The target was an HTH cro/C1-type domain-containing protein from Oscillospiraceae.

Target sequence: MKKEIRIPAYKRIWCKIRYYQQLNDITNETLAKYLNISVRTLSTYDKDAKNLTLGSIDGFLYNTGLSLEQLNTL

Starting nanobody, numbered sequentially along the chain: QVQLVESGGGLVQAGGSLRLACIASGRTFIINGMAWFRQAPGKEREFVAAIKLRKGSTYYGESVKGRFTISRDNAKNTVYLQMNRLKPEDTAVYFCAAAKIVKTLRLPEERADFWGQGTQVTVSS

The predicted pose of the binder on its target:
Amino acid sequence: MKKEIRIPAYKRIWCKIRYYQQLNDITNETLAKYLNISVRTLSTYDKDAKNLTLGSIDGFLYNTGLSLEQLNTL
Amino acid sequence: QVQLVESGGGLVQAGGSLRLACIASGRTFIINGMAWFRQAPGKEREFVAAIKLRKGSTYYGESVKGRFTISRDNAKNTVYLQMNRLKPEDTAVYFCAAAKIVKTLRLPEERADFWGQGTQVTVSS
Repeated sequence: MKKEIRIPAYKRIWCKIRYYQQLNDITNETLAKYLNISVRTLSTYDKDAKNLTLGSIDGFLYNTGLSLEQLNTL
Repeated sequence: QVQLVESGGGLVQAGGSLRLACIASGRTFIINGMAWFRQAPGKEREFVAAIKLRKGSTYYGESVKGRFTISRDNAKNTVYLQMNRLKPEDTAVYFCAAAKIVKTLRLPEERADFWGQGTQVTVSS
């Protein structure tokens, strides 16, 4: 039997943002700038990303040139 | 968005060298990898070399490894292809490509988001 684990939407999106960062050699300082948050907040979101805002996600998409769909399908 | 312009192509004798350049303009901050491809008449487009723009990691097609060198100058938004010990088999149109996402060091053609117009390289014997 396959085991299904539900992942909250905000955690799924945060993991994609971190994966993009790893793929493209982006520093924490630059990632934080894209998201308009502090570097410390990155660590907070690694533990729990429930407060990741749509505004931060929009900033990330603008600075990377990705659509939301492109991010979601990484 | 991002425009790519190649230069440096031409006619050269076998054993000679050429240096291609690809200049990116527009929203260049969104690209993370650039690559060279080539296409000879009647053939499929072939991967030549790729570079990750932030760290400078490179990858080469087997047929050019040891003879060609890809490099970047991020201040000029330019990627170069130094082609040494050229052979008639290297004759092709060379295309510059760029990608917003680099999942592998070899940049697959279908992952390229932006393309240049191409520059002709002809190697005579």

All structures and effects described here came from a structural model and remain plausible but untested predictions.

## Mutant 1

R54I, K100S and K103M replaced three basic binder residues. Arg54 in CDR2 had hydrogen-bonded to target Tyr34 and the Asn24 backbone. In CDR3, Lys100 had bonded to target Gln70 and the Gly65 backbone, and Lys103 had touched target Leu74. The modelled interaction became far weaker. The binder could not be placed reliably, perhaps because isoleucine and the short serine could not maintain those bonds.

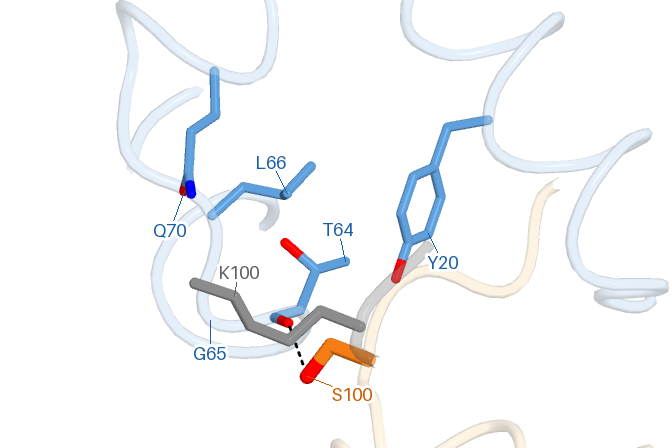
K100S near target Gly65, Leu66 and Gln70, with the old side chain gray, the new one orange and target residues blue. Each close-up shows one of several predicted models, with close polar atoms joined by dashes; the description keeps to bonds found in a majority of the models.

## Mutant 2

F29P and I30P altered CDR1, where Phe29 had rested against target Asn63, and Ile30 against target Thr64 and Gly65. The calculation was essentially indifferent. Pro29 now met target Gly65 and Pro30 met target Asn63 and Thr64, which may have offset the loss of binder Arg27's hydrogen bond to the target Tyr62 backbone.

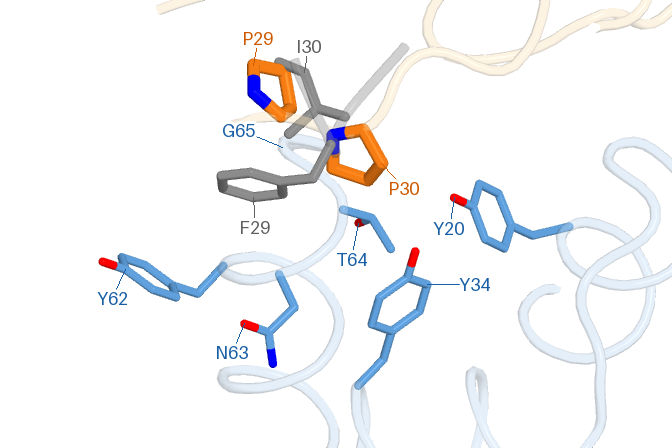
F29P and I30P beside target Asn63, Thr64 and Gly65.

## Mutant 3

K52M and K103W came next. Lys52 in CDR2 had formed a salt bridge with target Asp25 and a hydrogen bond to the Leu23 backbone, while Lys103 had touched target Leu74. The pair was disfavored by the calculation. Trp103 still reached Leu74, but Met52 only grazed the lysine's partners, and binder Asn32 and Arg54 also lost interactions. Removing the charge opposite Asp25 was a plausible cause.

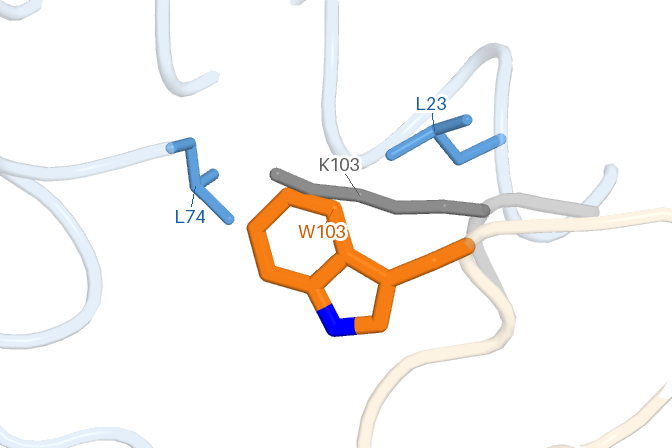
K103W beside target Leu23 and Leu74.

## Mutant 4

I30T changed the residue lying against target Thr64 and Gly65, and R54L removed the arginine that ran along target Asp25 and Ile26 to Tyr34. A much weaker modelled interaction resulted, with no dependable binding arrangement. As in mutant 1, a hydrophobic residue had replaced Arg54, suggesting that its polar tip mattered, although neither mutant isolated it.

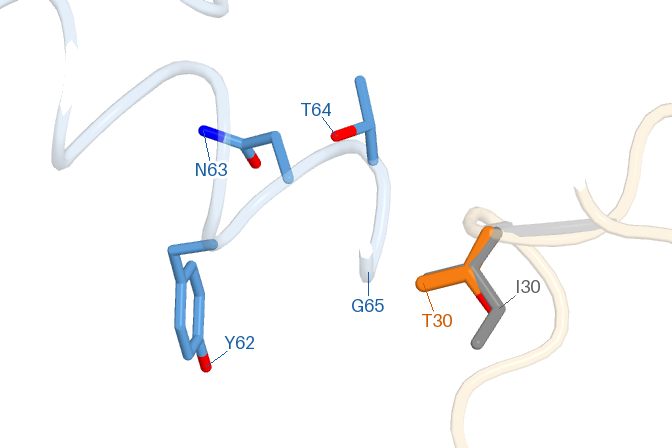
I30T near target Tyr62 through Gly65.

## Mutant 5

N32K, K52A and K55S were combined. Asn32 in CDR1 had hydrogen-bonded to target Tyr20 and Asn24, and both CDR2 lysines had contacted target Asp25. The calculation strongly disfavored the mutant and left its position uncertain. Lysine may have been too long for the asparagine's site, while the other changes stripped positive charge from around Asp25.

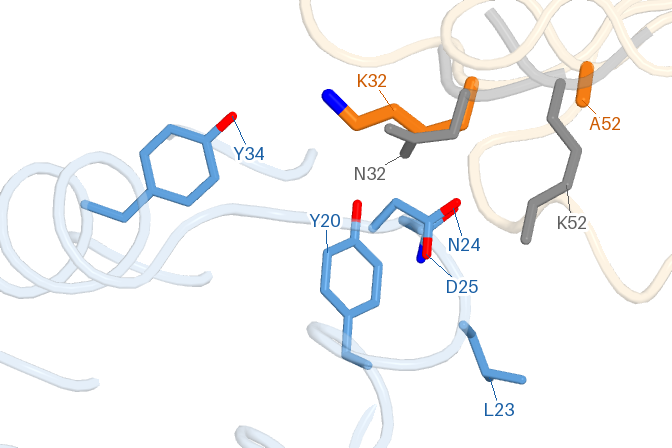
N32K and K52A with target Tyr20, Leu23, Asn24 and Asp25.

## Mutant 6

N32H and I101F enlarged two binder residues next to target Tyr20. Asn32 had hydrogen-bonded to it, and Ile101 in CDR3 had nestled among target Tyr20, Leu66 and Leu74. The modelled interaction weakened sharply. No trustworthy complex emerged, so crowding by the two rings was only a possible explanation.

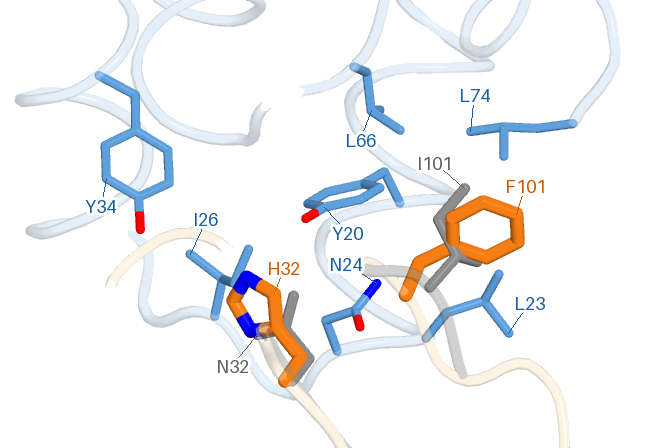
N32H and I101F among target Tyr20, Asn24, Leu66 and Leu74.

## Mutant 7

F29Y added a hydroxyl to the ring touching target Asn63, and K52F replaced the lysine bonded to target Leu23 and Asp25. The calculation disfavored this mutant, and the starting design remained the incumbent. The binding geometry was unresolved, but as in mutant 3, position 52 had lost an amine that probably suited the nearby carboxylate and backbone carbonyl.

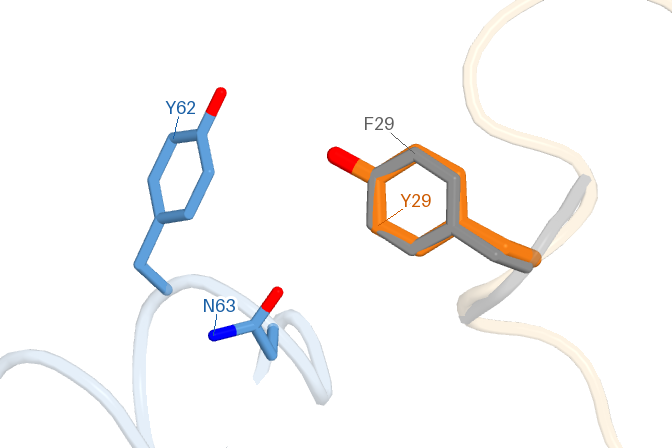
F29Y beside target Tyr62 and Asn63.

## Mutant 8

I101V and V102A trimmed CDR3. Ile101 had contacted target Tyr20, Leu66 and Leu74, and Val102 had hydrogen-bonded through its backbone to target Asn24. The modelled interaction grew stronger, making this mutant the incumbent.

Val101 kept Tyr20 and Leu74 but traded Leu66 for target Leu23, and Ala102 preserved the backbone bond, which needs no particular side chain. Smaller residues may have let the loop settle more comfortably. The contacts alone did not explain the gain, since binder Asn32 lost its bond to target Asn24, Lys52 its salt bridge, and Lys103 its contact with target Leu74.

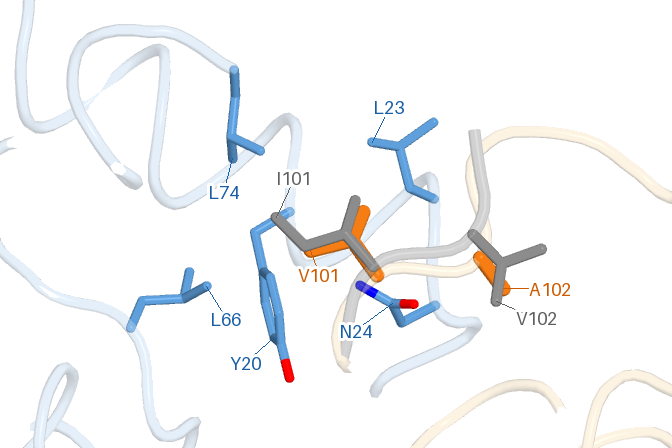
I101V and V102A among target Tyr20, Leu23, Asn24, Leu66 and Leu74.

## Mutant 9

N32L, K52F and R54Y replaced binder side chains that had hydrogen-bonded to target Tyr20, the Leu23 backbone and Tyr34, respectively. Against the new incumbent, the mutant was heavily disfavored by the calculation. It found no convincing placement, probably because bulky, less polar groups could not reproduce that network.

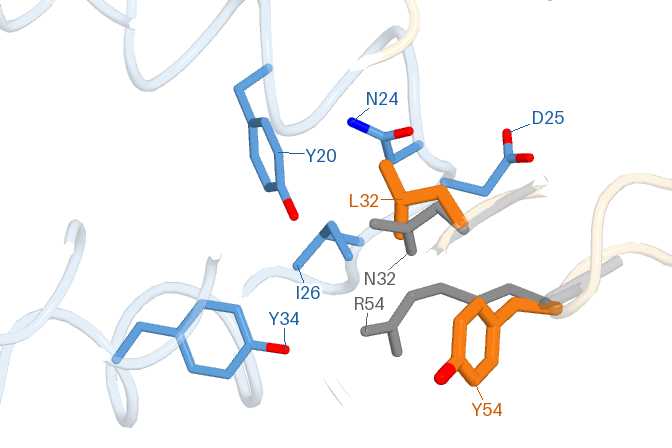
R54Y and N32L laid onto the earlier design's pose, near target Tyr20, Asn24, Asp25 and Tyr34.

## Mutant 10

R27P and I30L affected CDR1, where Arg27 had bonded to the target Tyr62 backbone and Ile30 had lain against target Thr64 and Gly65. The modelled interaction was far weaker, and the binder's orientation became uncertain. Proline cannot donate a hydrogen bond and may have bent the loop, though leucine's different branching could also have contributed.

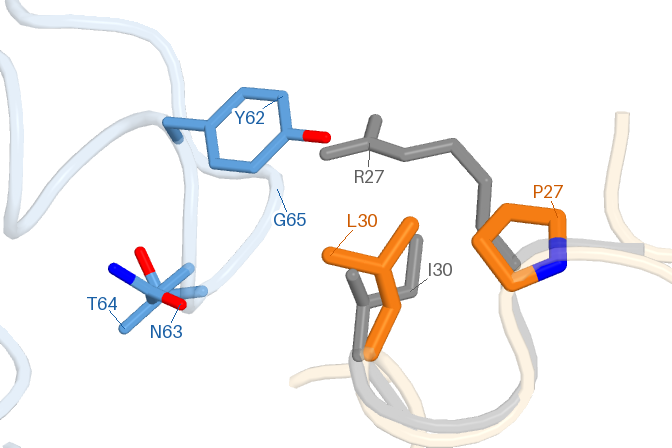
R27P and I30L laid onto the earlier design's pose, beside target Tyr62 through Gly65.

## Mutant 11

F29T removed the ring next to target Asn63, and K100R changed the residue engaging target Gly65, Leu66 and Gln70. The calculation favored the pair, and both were carried forward. Thr29 merely brushed target Tyr34, while Arg100 kept the lysine's contacts, including the hydrogen bonds to Gln70 and the Gly65 backbone. The guanidinium may have offered better bonding geometry, but the benefit could equally have come from position 29.

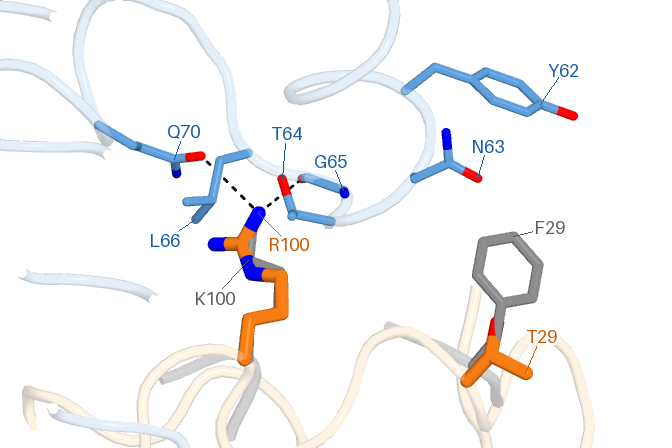
K100R and F29T near target Asn63, Gly65, Leu66 and Gln70.

## Mutant 12

R27K and K103Y replaced the arginine bonded to the target Tyr62 backbone and the lysine that by then rested on target Leu23. The modelled interaction was about unchanged, so the incumbent stayed. Both new residues kept those contacts, suggesting that they were adequate substitutes, and binder Lys52 regained its salt bridge to target Asp25.

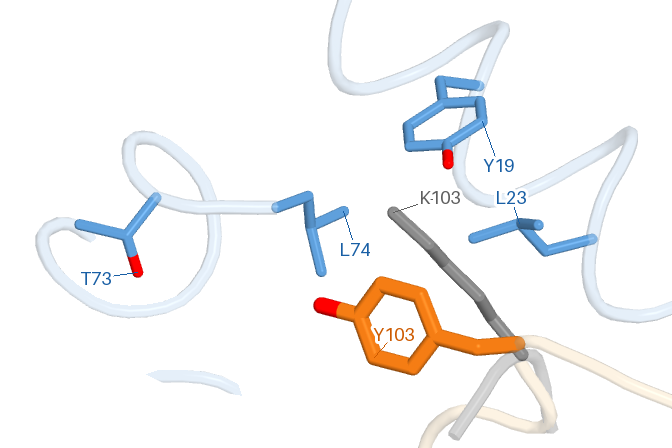
K103Y with target Tyr19, Leu23, Thr73 and Leu74.

## Mutant 13

T29I changed the threonine that skimmed target Tyr34, and K103S shortened the side chain on target Leu23. This combination greatly weakened the modelled interaction. Neither new residue held a lasting contact, and binder Arg27, Ile30 and Arg100 lost interactions with target Tyr62, Thr64 and Leu66, respectively. Binder Lys52's salt bridge returned, but apparently could not compensate for loosening in both CDR1 and CDR3.

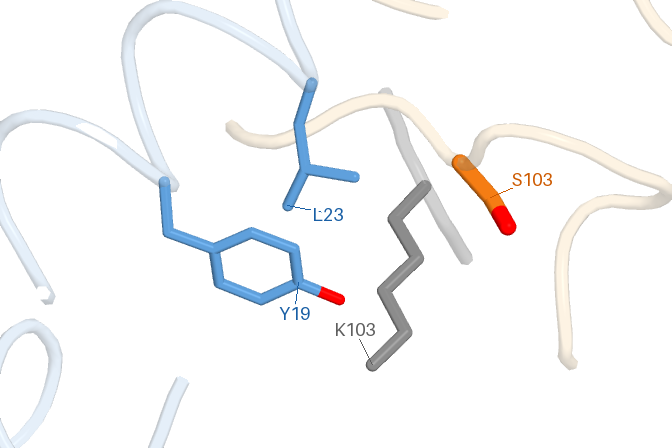
K103S near target Tyr19 and Leu23.

## Mutant 14

N32D and R54I altered the binder's hydrogen-bond partners for target Tyr20 and Tyr34. By a wide margin, the calculation disfavored the mutant, and it yielded no reliable complex. Aspartate may have brought unwelcome negative charge toward target Asp25, just as isoleucine removed a positive charge beside it.

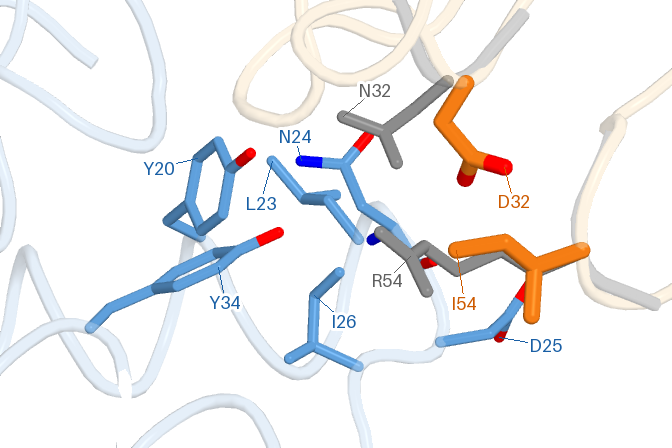
R54I and N32D with target Tyr20, Asn24, Asp25, Ile26 and Tyr34.

## Mutant 15

R27K and K103Y were tried again, now with G33L in CDR1. Arg27 had bonded to the target Tyr62 backbone and Lys103 had touched target Leu23, whereas Gly33 had no persistent partner. The modelled interaction strengthened, and all three changes entered the incumbent.

Lys27 kept the backbone bond, Tyr103 spanned target Leu23 and Leu74, and binder Lys52 recovered its salt bridge. Binder Arg100 and Val101 lost touch with target Leu66 and Leu23, respectively. Only G33L distinguished this mutant from mutant 12, which pointed to it as the deciding change in this background. Leu33 made no stable target contact, so it may have acted by supporting the binder's loops.

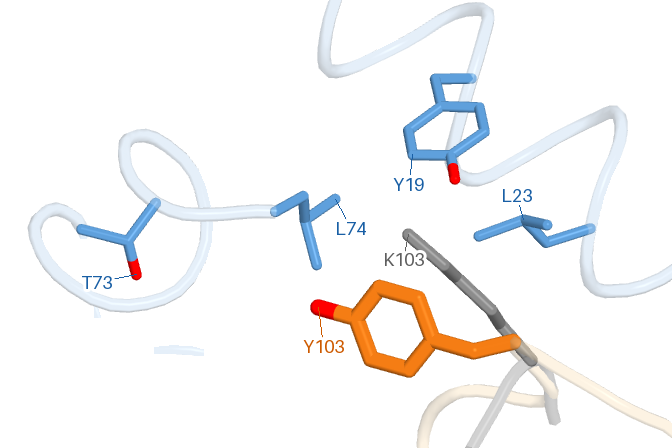
K103Y beside target Tyr19, Leu23, Thr73 and Leu74.

## Mutant 16

I30H replaced the isoleucine against target Thr64 and Gly65, and V101L enlarged the valine against target Tyr20 and Leu74. The mutant was disfavored by the calculation. His30 added hydrogen bonds to the target Tyr62 and Gly65 backbones, and Leu101 reached target Leu23. However, binder Lys27 lost its bond to Tyr62, and binder Tyr103 shifted from target Leu74 to Tyr19. The new contacts may have displaced more useful ones.

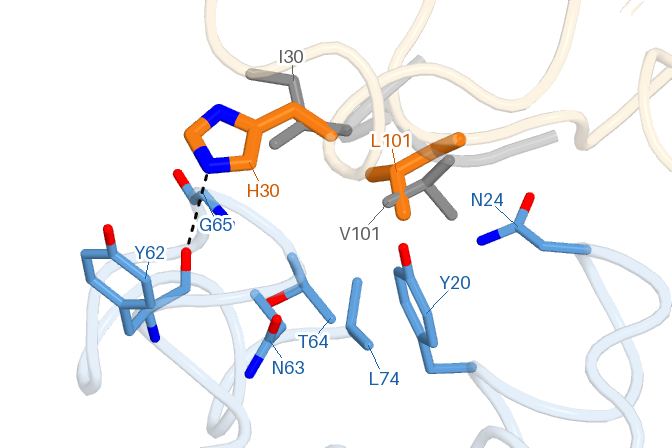
I30H and V101L with target Tyr20, Tyr62, Thr64, Gly65 and Leu74.

## The resulting design

Mutant 15 was the best overall, with a far stronger modelled interaction than the start and a confidently predicted interface. It carried R27K, F29T, G33L, K100R, I101V, V102A and K103Y.

Final sequence: QVQLVESGGGLVQAGGSLRLACIASGKTTIINLMAWFRQAPGKEREFVAAIKLRKGSTYYGESVKGRFTISRDNAKNTVYLQMNRLKPEDTAVYFCAAARVAYTLRLPEERADFWGQGTQVTVSS

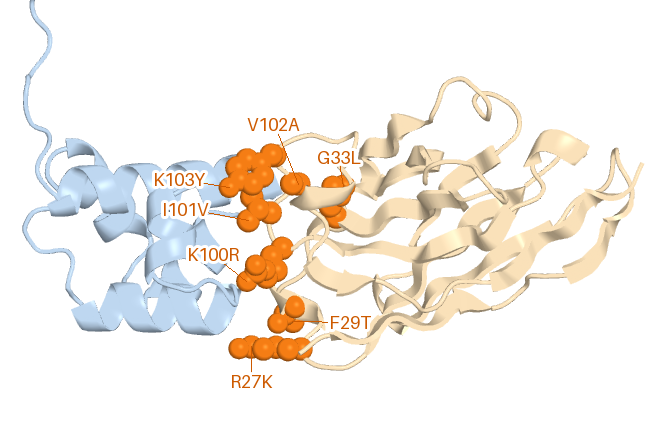
The whole final complex, with the target pale blue, the binder pale orange and side chains that differ from the start as orange spheres.

## What the predictions favored

The predictions favored a polar set of binder residues: Asn32 bonded to target Tyr20, Lys52 paired with target Asp25, and Arg54 reaching target Tyr34. Basic side chains also suited binder positions 27 and 100, donating hydrogen bonds to the target backbone at Tyr62 and Gly65.

Against the target's hydrophobic patch of Tyr20, Leu23 and Leu74, the preferred CDR3 had a compact Val101 and a long or aromatic residue at 103. Between them, a small Ala102 bonded through its backbone to target Asn24. In CDR1, the favored design kept Ile30 against target Thr64 and Gly65, needed no ring at 29, and seemed to benefit indirectly from Leu33.

The calculations argued against replacing binder Asn32, removing the charge at 52 or 54, enlarging 101, or using proline at 27 or serine at 103. Each of these came with other changes, so their individual costs remained uncertain.